User: The target is glutamate-rich protein GrpB from Methanosarcina.

Target sequence: MSIGLKRNTVILESFSSEWGKYFELEKERILGAVGDKILTIEHVGSTSIKSSVAKPIIDICIGISNYSAGFEFVKGLEDLGYKYLGERGVEGRHYFLTDSDCVKVHIHMFDLKSDQYLNHILFRDYLNCHPEDLKKYNELKEQLIIEKVSREEYTRRKEPLINEILIKAKRCRKEADLI

Starting binder: QRLSEYQQEFVDLMAASIRAQLGPEYAERFRRLIERLQRRGRIRRALDFLYYAYARSEGRFDEAAIEALFARLEALQ

The two are predicted to dock like this:
Amino acid sequence: MSIGLKRNTVILESFSSEWGKYFELEKERILGAVGDKILTIEHVGSTSIKSSVAKPIIDICIGISNYSAGFEFVKGLEDLGYKYLGERGVEGRHYFLTDSDCVKVHIHMFDLKSDQYLNHILFRDYLNCHPEDLKKYNELKEQLIIEKVSREEYTRRKEPLINEILIKAKRCRKEADLI
Amino acid sequence: QRLSEYQQEFVDLMAASIRAQLGPEYAERFRRLIERLQRRGRIRRALDFLYYAYARSEGRFDEAAIEALFARLEALQ
Repeated sequence: MSIGLKRNTVILESFSSEWGKYFELEKERILGAVGDKILTIEHVGSTSIKSSVAKPIIDICIGISNYSAGFEFVKGLEDLGYKYLGERGVEGRHYFLTDSDCVKVHIHMFDLKSDQYLNHILFRDYLNCHPEDLKKYNELKEQLIIEKVSREEYTRRKEPLINEILIKAKRCRKEADLI
Repeated sequence: QRLSEYQQEFVDLMAASIRAQLGPEYAERFRRLIERLQRRGRIRRALDFLYYAYARSEGRFDEAAIEALFARLEALQ
């Protein structure tokens, strides 16, 4: 079982139930350091989706009361070994990643009421319930590995399908709310 | 370059912090630097630096720190 990403190489691994255990351990560390102002903390991204193929990176989504509150978390998360990267191209994000050789963790922190926060949750939940779209997503990721695309190109090439999935997820949420 | 509502919220937060600690003249210099960076399309790189500087200082600046920060902002123009 492998956790972590080799430098500058995109490596996909089959789903591992251990990813959820690593998330729970890291959640406890985060809550211990900065938990009194966190509103939500969620396992997101491909390692939270059963039957996904994924880079072995644990994505964590944290909901906070408003964007400016995020600056209060930076020192506590740095004490845990995270590096703060600001928005890093995603509007309204406070982005953190581990700078260690062990488990790679990425934190995406957003205002809880933001679309960006909700999109992480909807993406995960939709794919956990829609195996045909998960299959399409897995096949795209595997094709990109076969093509040996760069890390930047890998991320960019996934965007159209991610956006299609989000549209479907939002429609499903609206239909459920109408009951 | 237009600032998102989140980026504007940060600029206002930082300006208010500077004003409270160092007075209105420093806050006005900060806002003018931000406006120039917006006009020249350099504001996004400046914001990444500023987010980190604000977070590391916990929003506290003395005169020497703010002058060094302004010099870095001017170098980005």

Advisor: All structures here are predicted, and every verdict on binding is computed from them rather than measured.

User: What happens in the mutant that changes the binder's tyrosine 6 to alanine?

Advisor: Predicted affinity is much lower. Tyr6, in the binder's first helix, rests against the target's Tyr67, Glu91 and Gly92. Alanine probably leaves that space unfilled, and the mutant has no reliable pose.

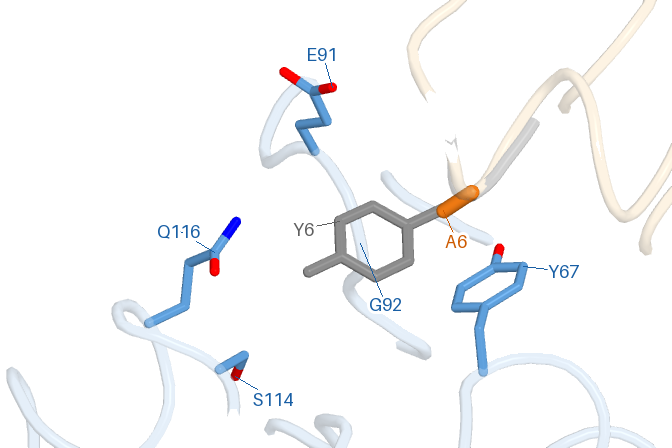
Tyrosine 6 to alanine near the target's Tyr67, Glu91 and Gly92, with the old side chain gray, the new one orange and target residues blue. In every panel, a dashed line is a polar contact in that particular model; the text follows the consensus of the predictions, so the two can differ.

User: And tyrosine 6 to glutamate?

Advisor: This also ranks far worse, and its placement is uncertain. Glutamate removes the ring and could repel the target's Glu91. Both substitutions suggest that the aromatic surface matters.

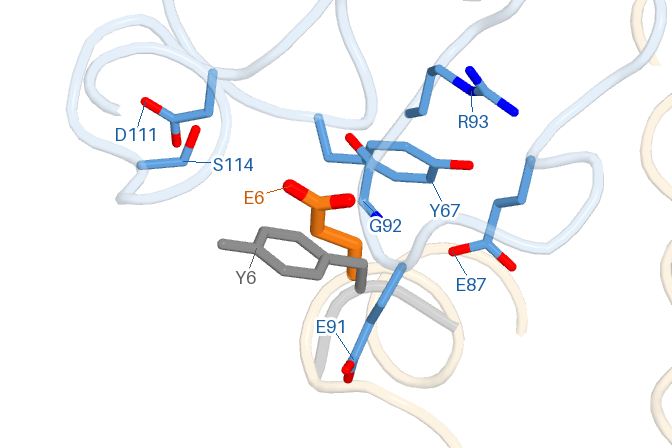
Tyrosine 6 to glutamate, overlaid on the starting pose near the target's Tyr67, Glu87 and Glu91.

User: What about its neighbor, glutamate 5 to histidine?

Advisor: The edit is predicted to be harmless, ranking about the same. Glu5 has no consistent target contact, and histidine only grazes the target's Glu91, so little seems to be at stake. The starting design remains the current lead.

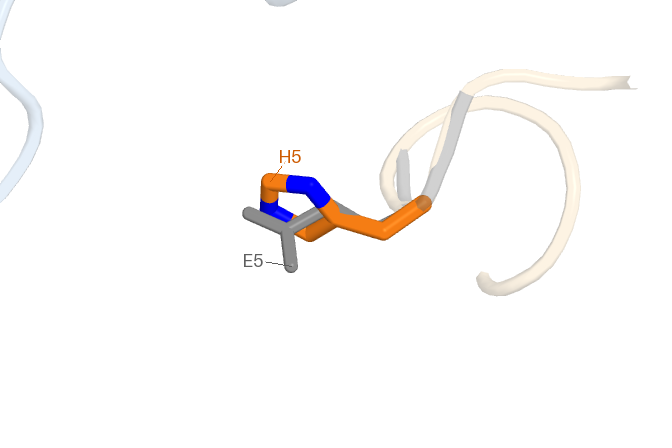
Glutamate 5 to histidine, with no target residue close enough to be drawn.

User: How does glutamate 58 to phenylalanine fare?

Advisor: Predicted binding is weaker, with no dependable pose. Glu58, in the loop after the binder's third helix, lies against the target's Lys75 and forms a salt bridge with it. An uncharged ring cannot supply that pairing, which may explain the loss.

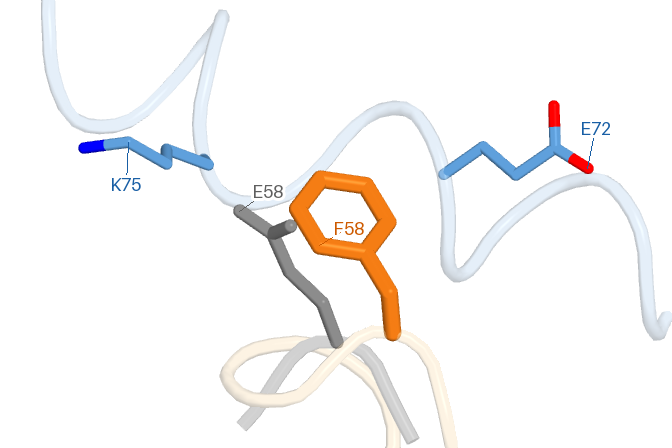
Glutamate 58 to phenylalanine beside the target's Glu72 and Lys75.

User: Suppose we combine phenylalanine 10 to isoleucine with glutamate 58 to tryptophan.

Advisor: The pair is expected to reduce affinity sharply. It replaces both the first-helix ring that meets the target's Phe71 and the acid that pairs with the target's Lys75. No trustworthy pose emerges, and either edit could be responsible.

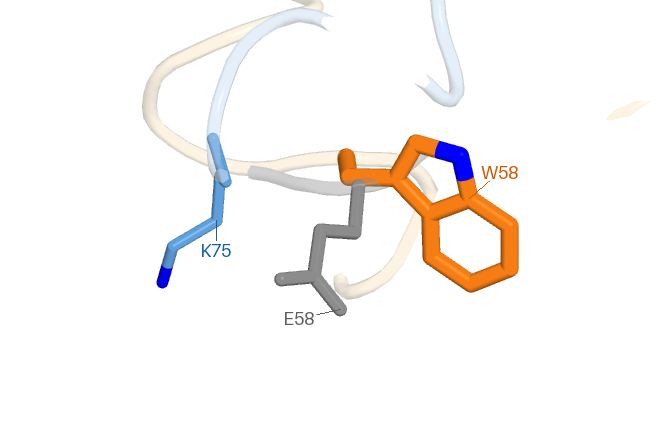
Glutamate 58 to tryptophan, overlaid on the starting pose beside the target's Lys75.

User: What does tyrosine 52 to glutamate do?

Advisor: It ranks far worse. Tyr52, in the third helix, only brushes the target's Glu78 and Tyr84, so lost contact hardly explains this. Repulsion between the new acid and Glu78 is plausible, though the pose is too uncertain to show it.

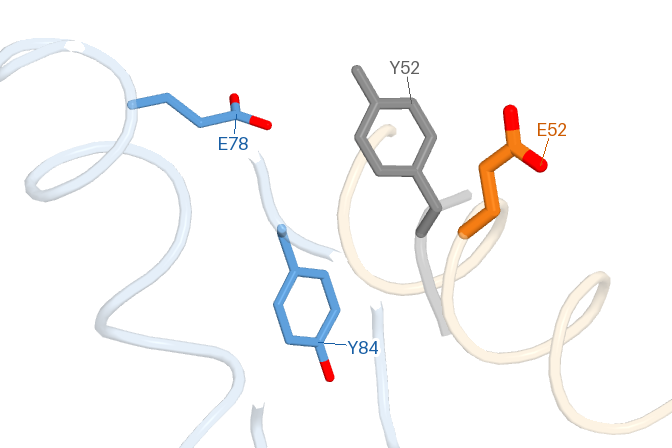
Tyrosine 52 to glutamate near the target's Glu78 and Tyr84.

User: And leucine 13 to glutamine with glutamate 58 to alanine?

Advisor: Predicted affinity is far lower, and the binder has no settled position. Leu13, in the first helix, lightly touches the target's Ser68 and Phe71. Glutamine makes that spot polar while alanine removes the charge facing the target's Lys75, and their effects cannot be separated.

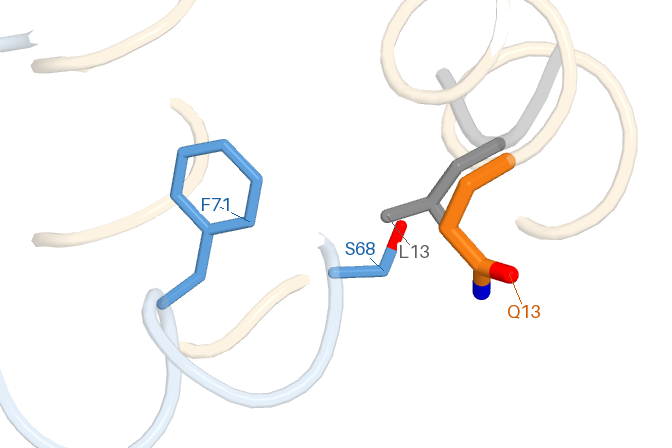
Leucine 13 to glutamine near the target's Ser68 and Phe71.

User: What about glutamate 9 to aspartate with glutamate 58 to aspartate?

Advisor: Together they are predicted to be harmful. Glu9, in the first helix, hydrogen-bonds to the side chain and backbone of the target's Ser68, while Glu58 reaches the target's Lys75. Aspartate keeps the charge but is shorter, so one or both may fall short. There is no reliable pose to check.

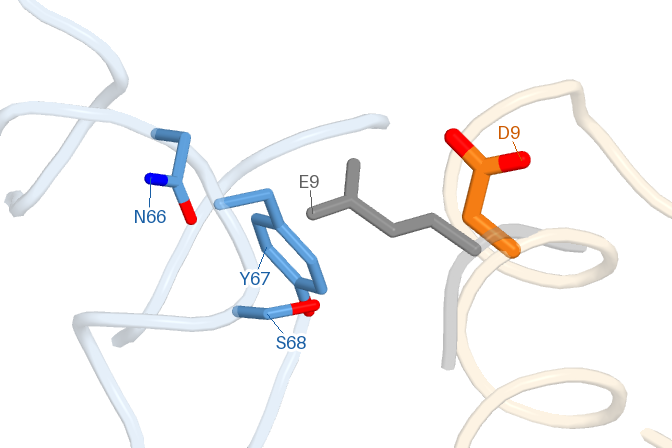
Glutamate 9 to aspartate beside the target's Asn66, Tyr67 and Ser68.

User: How does arginine 56 to histidine compare?

Advisor: Predicted binding is much stronger, and this mutant becomes the current lead. In the third helix, Arg56's salt bridge with the target's Glu78 gives way to a hydrogen bond from His56. A shorter, less flexible side chain may fit better, but the contacts alone do not explain so large a gain.

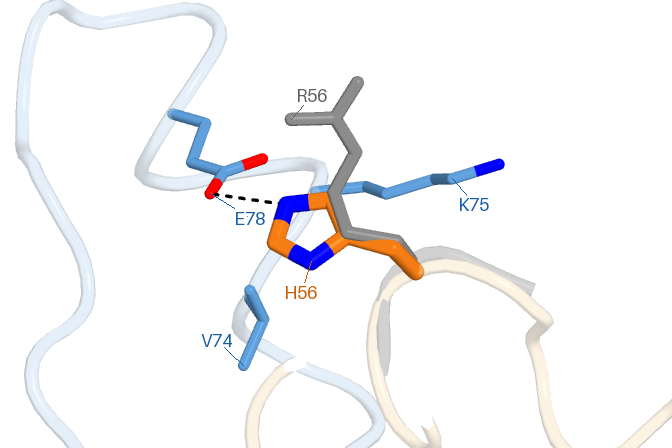
Arginine 56 to histidine near the target's Val74, Lys75 and Glu78.

User: On that lead, what about glutamine 7 to tryptophan with glutamate 9 to arginine?

Advisor: The mutant ranks far worse and cannot be placed with confidence. In the lead's first helix, Gln7 hydrogen-bonds to the target's Glu87, and Glu9 to the target's Ser68. A bulky ring and a reversed charge could each disrupt those bonds.

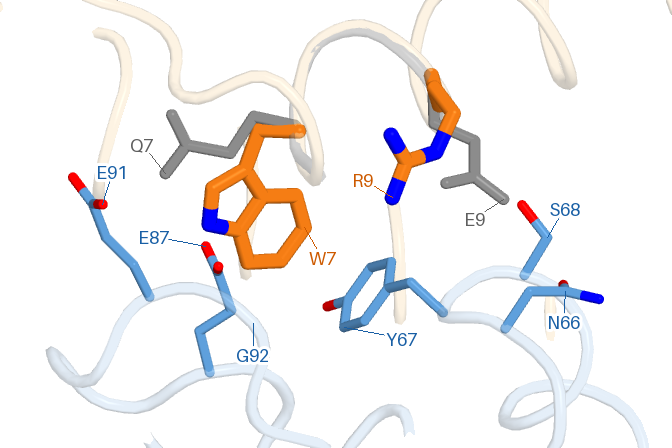
Glutamine 7 to tryptophan and glutamate 9 to arginine, overlaid on the lead's pose near the target's Ser68 and Glu87.

User: And tyrosine 52 to valine?

Advisor: Predicted affinity is higher, so Val52 joins His56 in the current lead. Valine packs against the target's Tyr84, which tyrosine only skimmed. The binder's Ala55 now meets Tyr84 too, and its Asp48 contacts the target's Arg88, hydrogen-bonding to the backbone. A compact, nonpolar side chain seems to let the third helix settle closer.

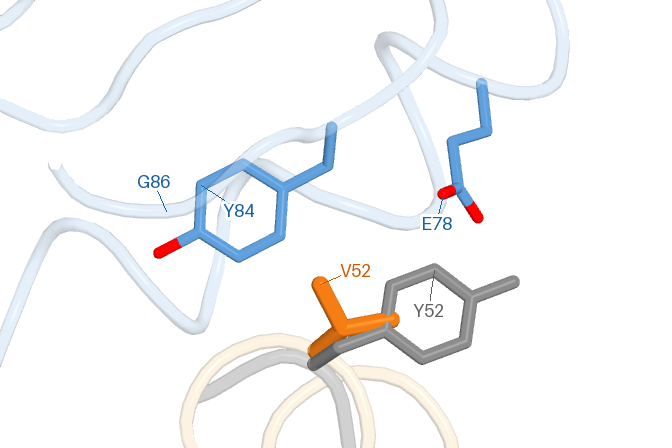
Tyrosine 52 to valine near the target's Glu78, Tyr84 and Gly86.

User: What happens with glutamine 7 to methionine?

Advisor: That edit is expected to reduce affinity. Gln7 both packs against and hydrogen-bonds to the target's Glu87, whereas methionine makes only glancing contact. It is similar in size but cannot donate a hydrogen bond, so the amide probably matters.

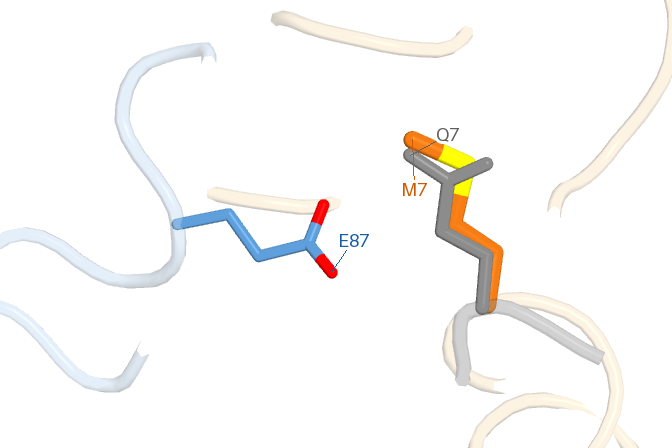
Glutamine 7 to methionine beside the target's Glu87.

User: How about leucine 13 to alanine with tyrosine 51 to alanine?

Advisor: It ranks worse. Leu13 now leans on the target's Phe71, a contact alanine loses. Tyr51, in the third helix, spans the target's Tyr67, Phe71, Tyr84, Gly86 and Glu87, while alanine keeps only Phe71 and Tyr84. The binder's Tyr6 gains hydrogen bonds, but its Glu9 loses one to the target's Ser68. Reduced packing is a likely cause, though neither edit is isolated.

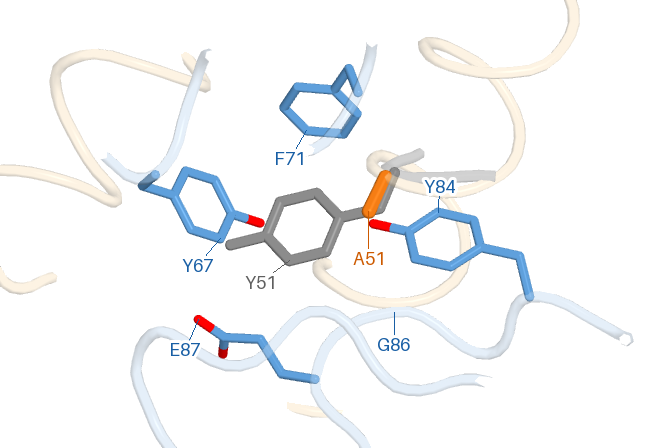
Tyrosine 51 to alanine among the target's Tyr67, Phe71, Tyr84, Gly86 and Glu87.

User: And phenylalanine 10 to tyrosine with tyrosine 51 to phenylalanine?

Advisor: Predicted binding is far weaker. Tyr10 keeps the target's Phe71 and adds Ser68, but Phe51 loses the target's Tyr84 and Gly86. Again the binder's Tyr6 gains hydrogen bonds while its Glu9 loses one. Adding one hydroxyl and removing another may shift how the helices sit, with either edit possibly responsible.

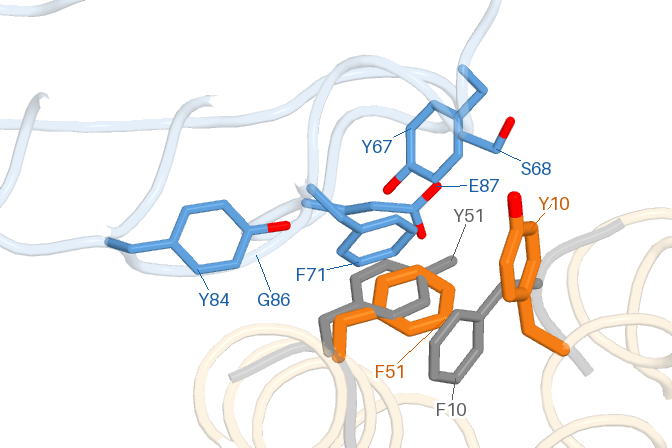
Phenylalanine 10 to tyrosine and tyrosine 51 to phenylalanine near the target's Tyr67, Ser68, Phe71 and Tyr84.

User: What about phenylalanine 10 to alanine with leucine 13 to histidine?

Advisor: The pair is predicted to be helpful, and both edits enter the current lead. Each position keeps its contact with the target's Phe71, while Ala10 adds the target's Tyr67 and His13 its Ser68. The binder's Glu9 gains packing on Tyr67 and Ser68 and a hydrogen bond to Tyr67's backbone, although His56 loses its packing on the target's Glu78. Less bulk at 10 may let the first helix approach, but the credit belongs to the pair.

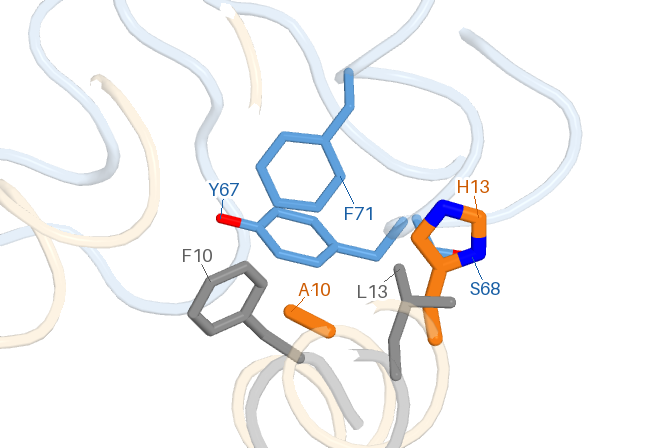
Phenylalanine 10 to alanine and leucine 13 to histidine beside the target's Tyr67, Ser68 and Phe71.

User: How does tyrosine 51 to histidine with histidine 56 to asparagine fare?

Advisor: Predicted affinity is much lower, with no convincing pose. A smaller, more polar ring may not cover Tyr51's broad patch, and asparagine may not reproduce His56's hydrogen bond to the target's Glu78. Their contributions remain unresolved.

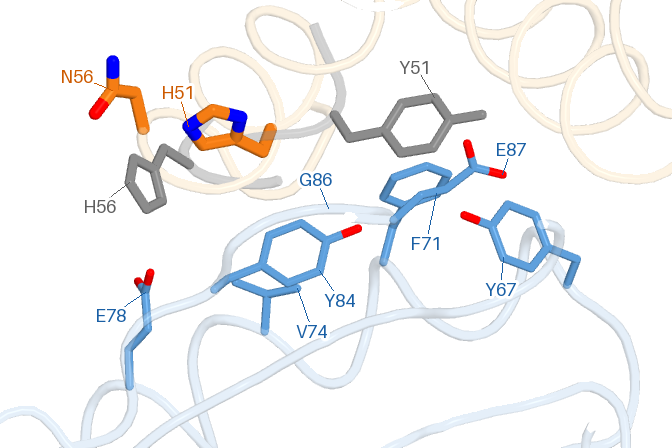
Tyrosine 51 to histidine and histidine 56 to asparagine, overlaid on the lead's pose near the target's Phe71, Glu78 and Tyr84.

User: And valine 52 to tyrosine?

Advisor: The reversion ranks worse, so valine stays. Val52 sits against the target's Tyr84 and Leu85, while tyrosine only brushes Glu78 and Tyr84. Despite some added packing elsewhere, the binder's Asp48 and Tyr51 lose the target's Gly86, and Asp48 loses its hydrogen bond to the target's Arg88. The large ring again appears to hold the helix away.

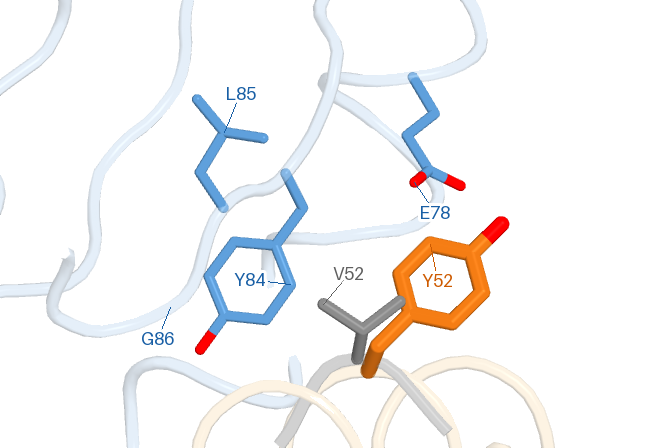
Valine 52 to tyrosine near the target's Glu78, Tyr84, Leu85 and Gly86.

User: Which design is best overall?

Advisor: The current lead, carrying Ala10, His13, Val52 and His56, ranks far better than the start and has a confidently predicted interface.

Final binder: QRLSEYQQEAVDHMAASIRAQLGPEYAERFRRLIERLQRRGRIRRALDFLYVAYAHSEGRFDEAAIEALFARLEALQ

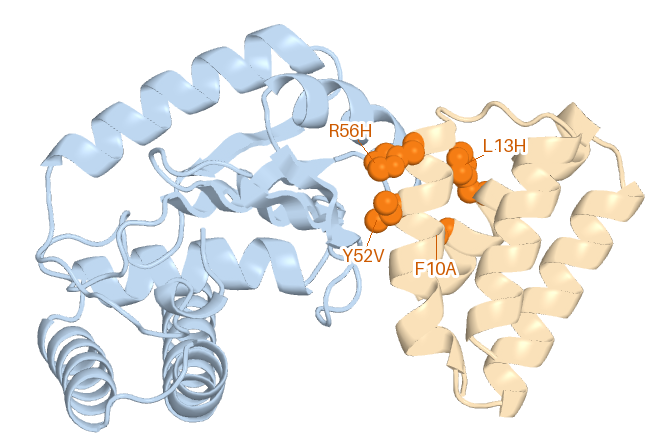
The final complex, with the target pale blue, the binder pale orange and the changed side chains as orange spheres.

User: What does this target want from a binder?

Advisor: The predictions favor close packing by the first and third helices around the target's Tyr67, Phe71 and Tyr84. On the binder, that means tyrosine at 6, probably tyrosine at 51 (changed only in pairs), a compact nonpolar residue at 52, and alanine at 10 together with histidine at 13.

Around that core, they favor glutamine at 7 for the target's Glu87, histidine at 56 for its Glu78, and glutamate at 58 beside its Lys75, although the final model shows packing there without the salt bridge. The binder's Glu9 and Asp48 hydrogen-bond to the target's backbone, but Glu9 is never changed alone and Asp48 is untested.

The predictions disfavor removing the ring at 6, losing the hydrogen-bond donor at 7, placing an acid or a large ring at 52, and replacing Glu58 with an aromatic residue.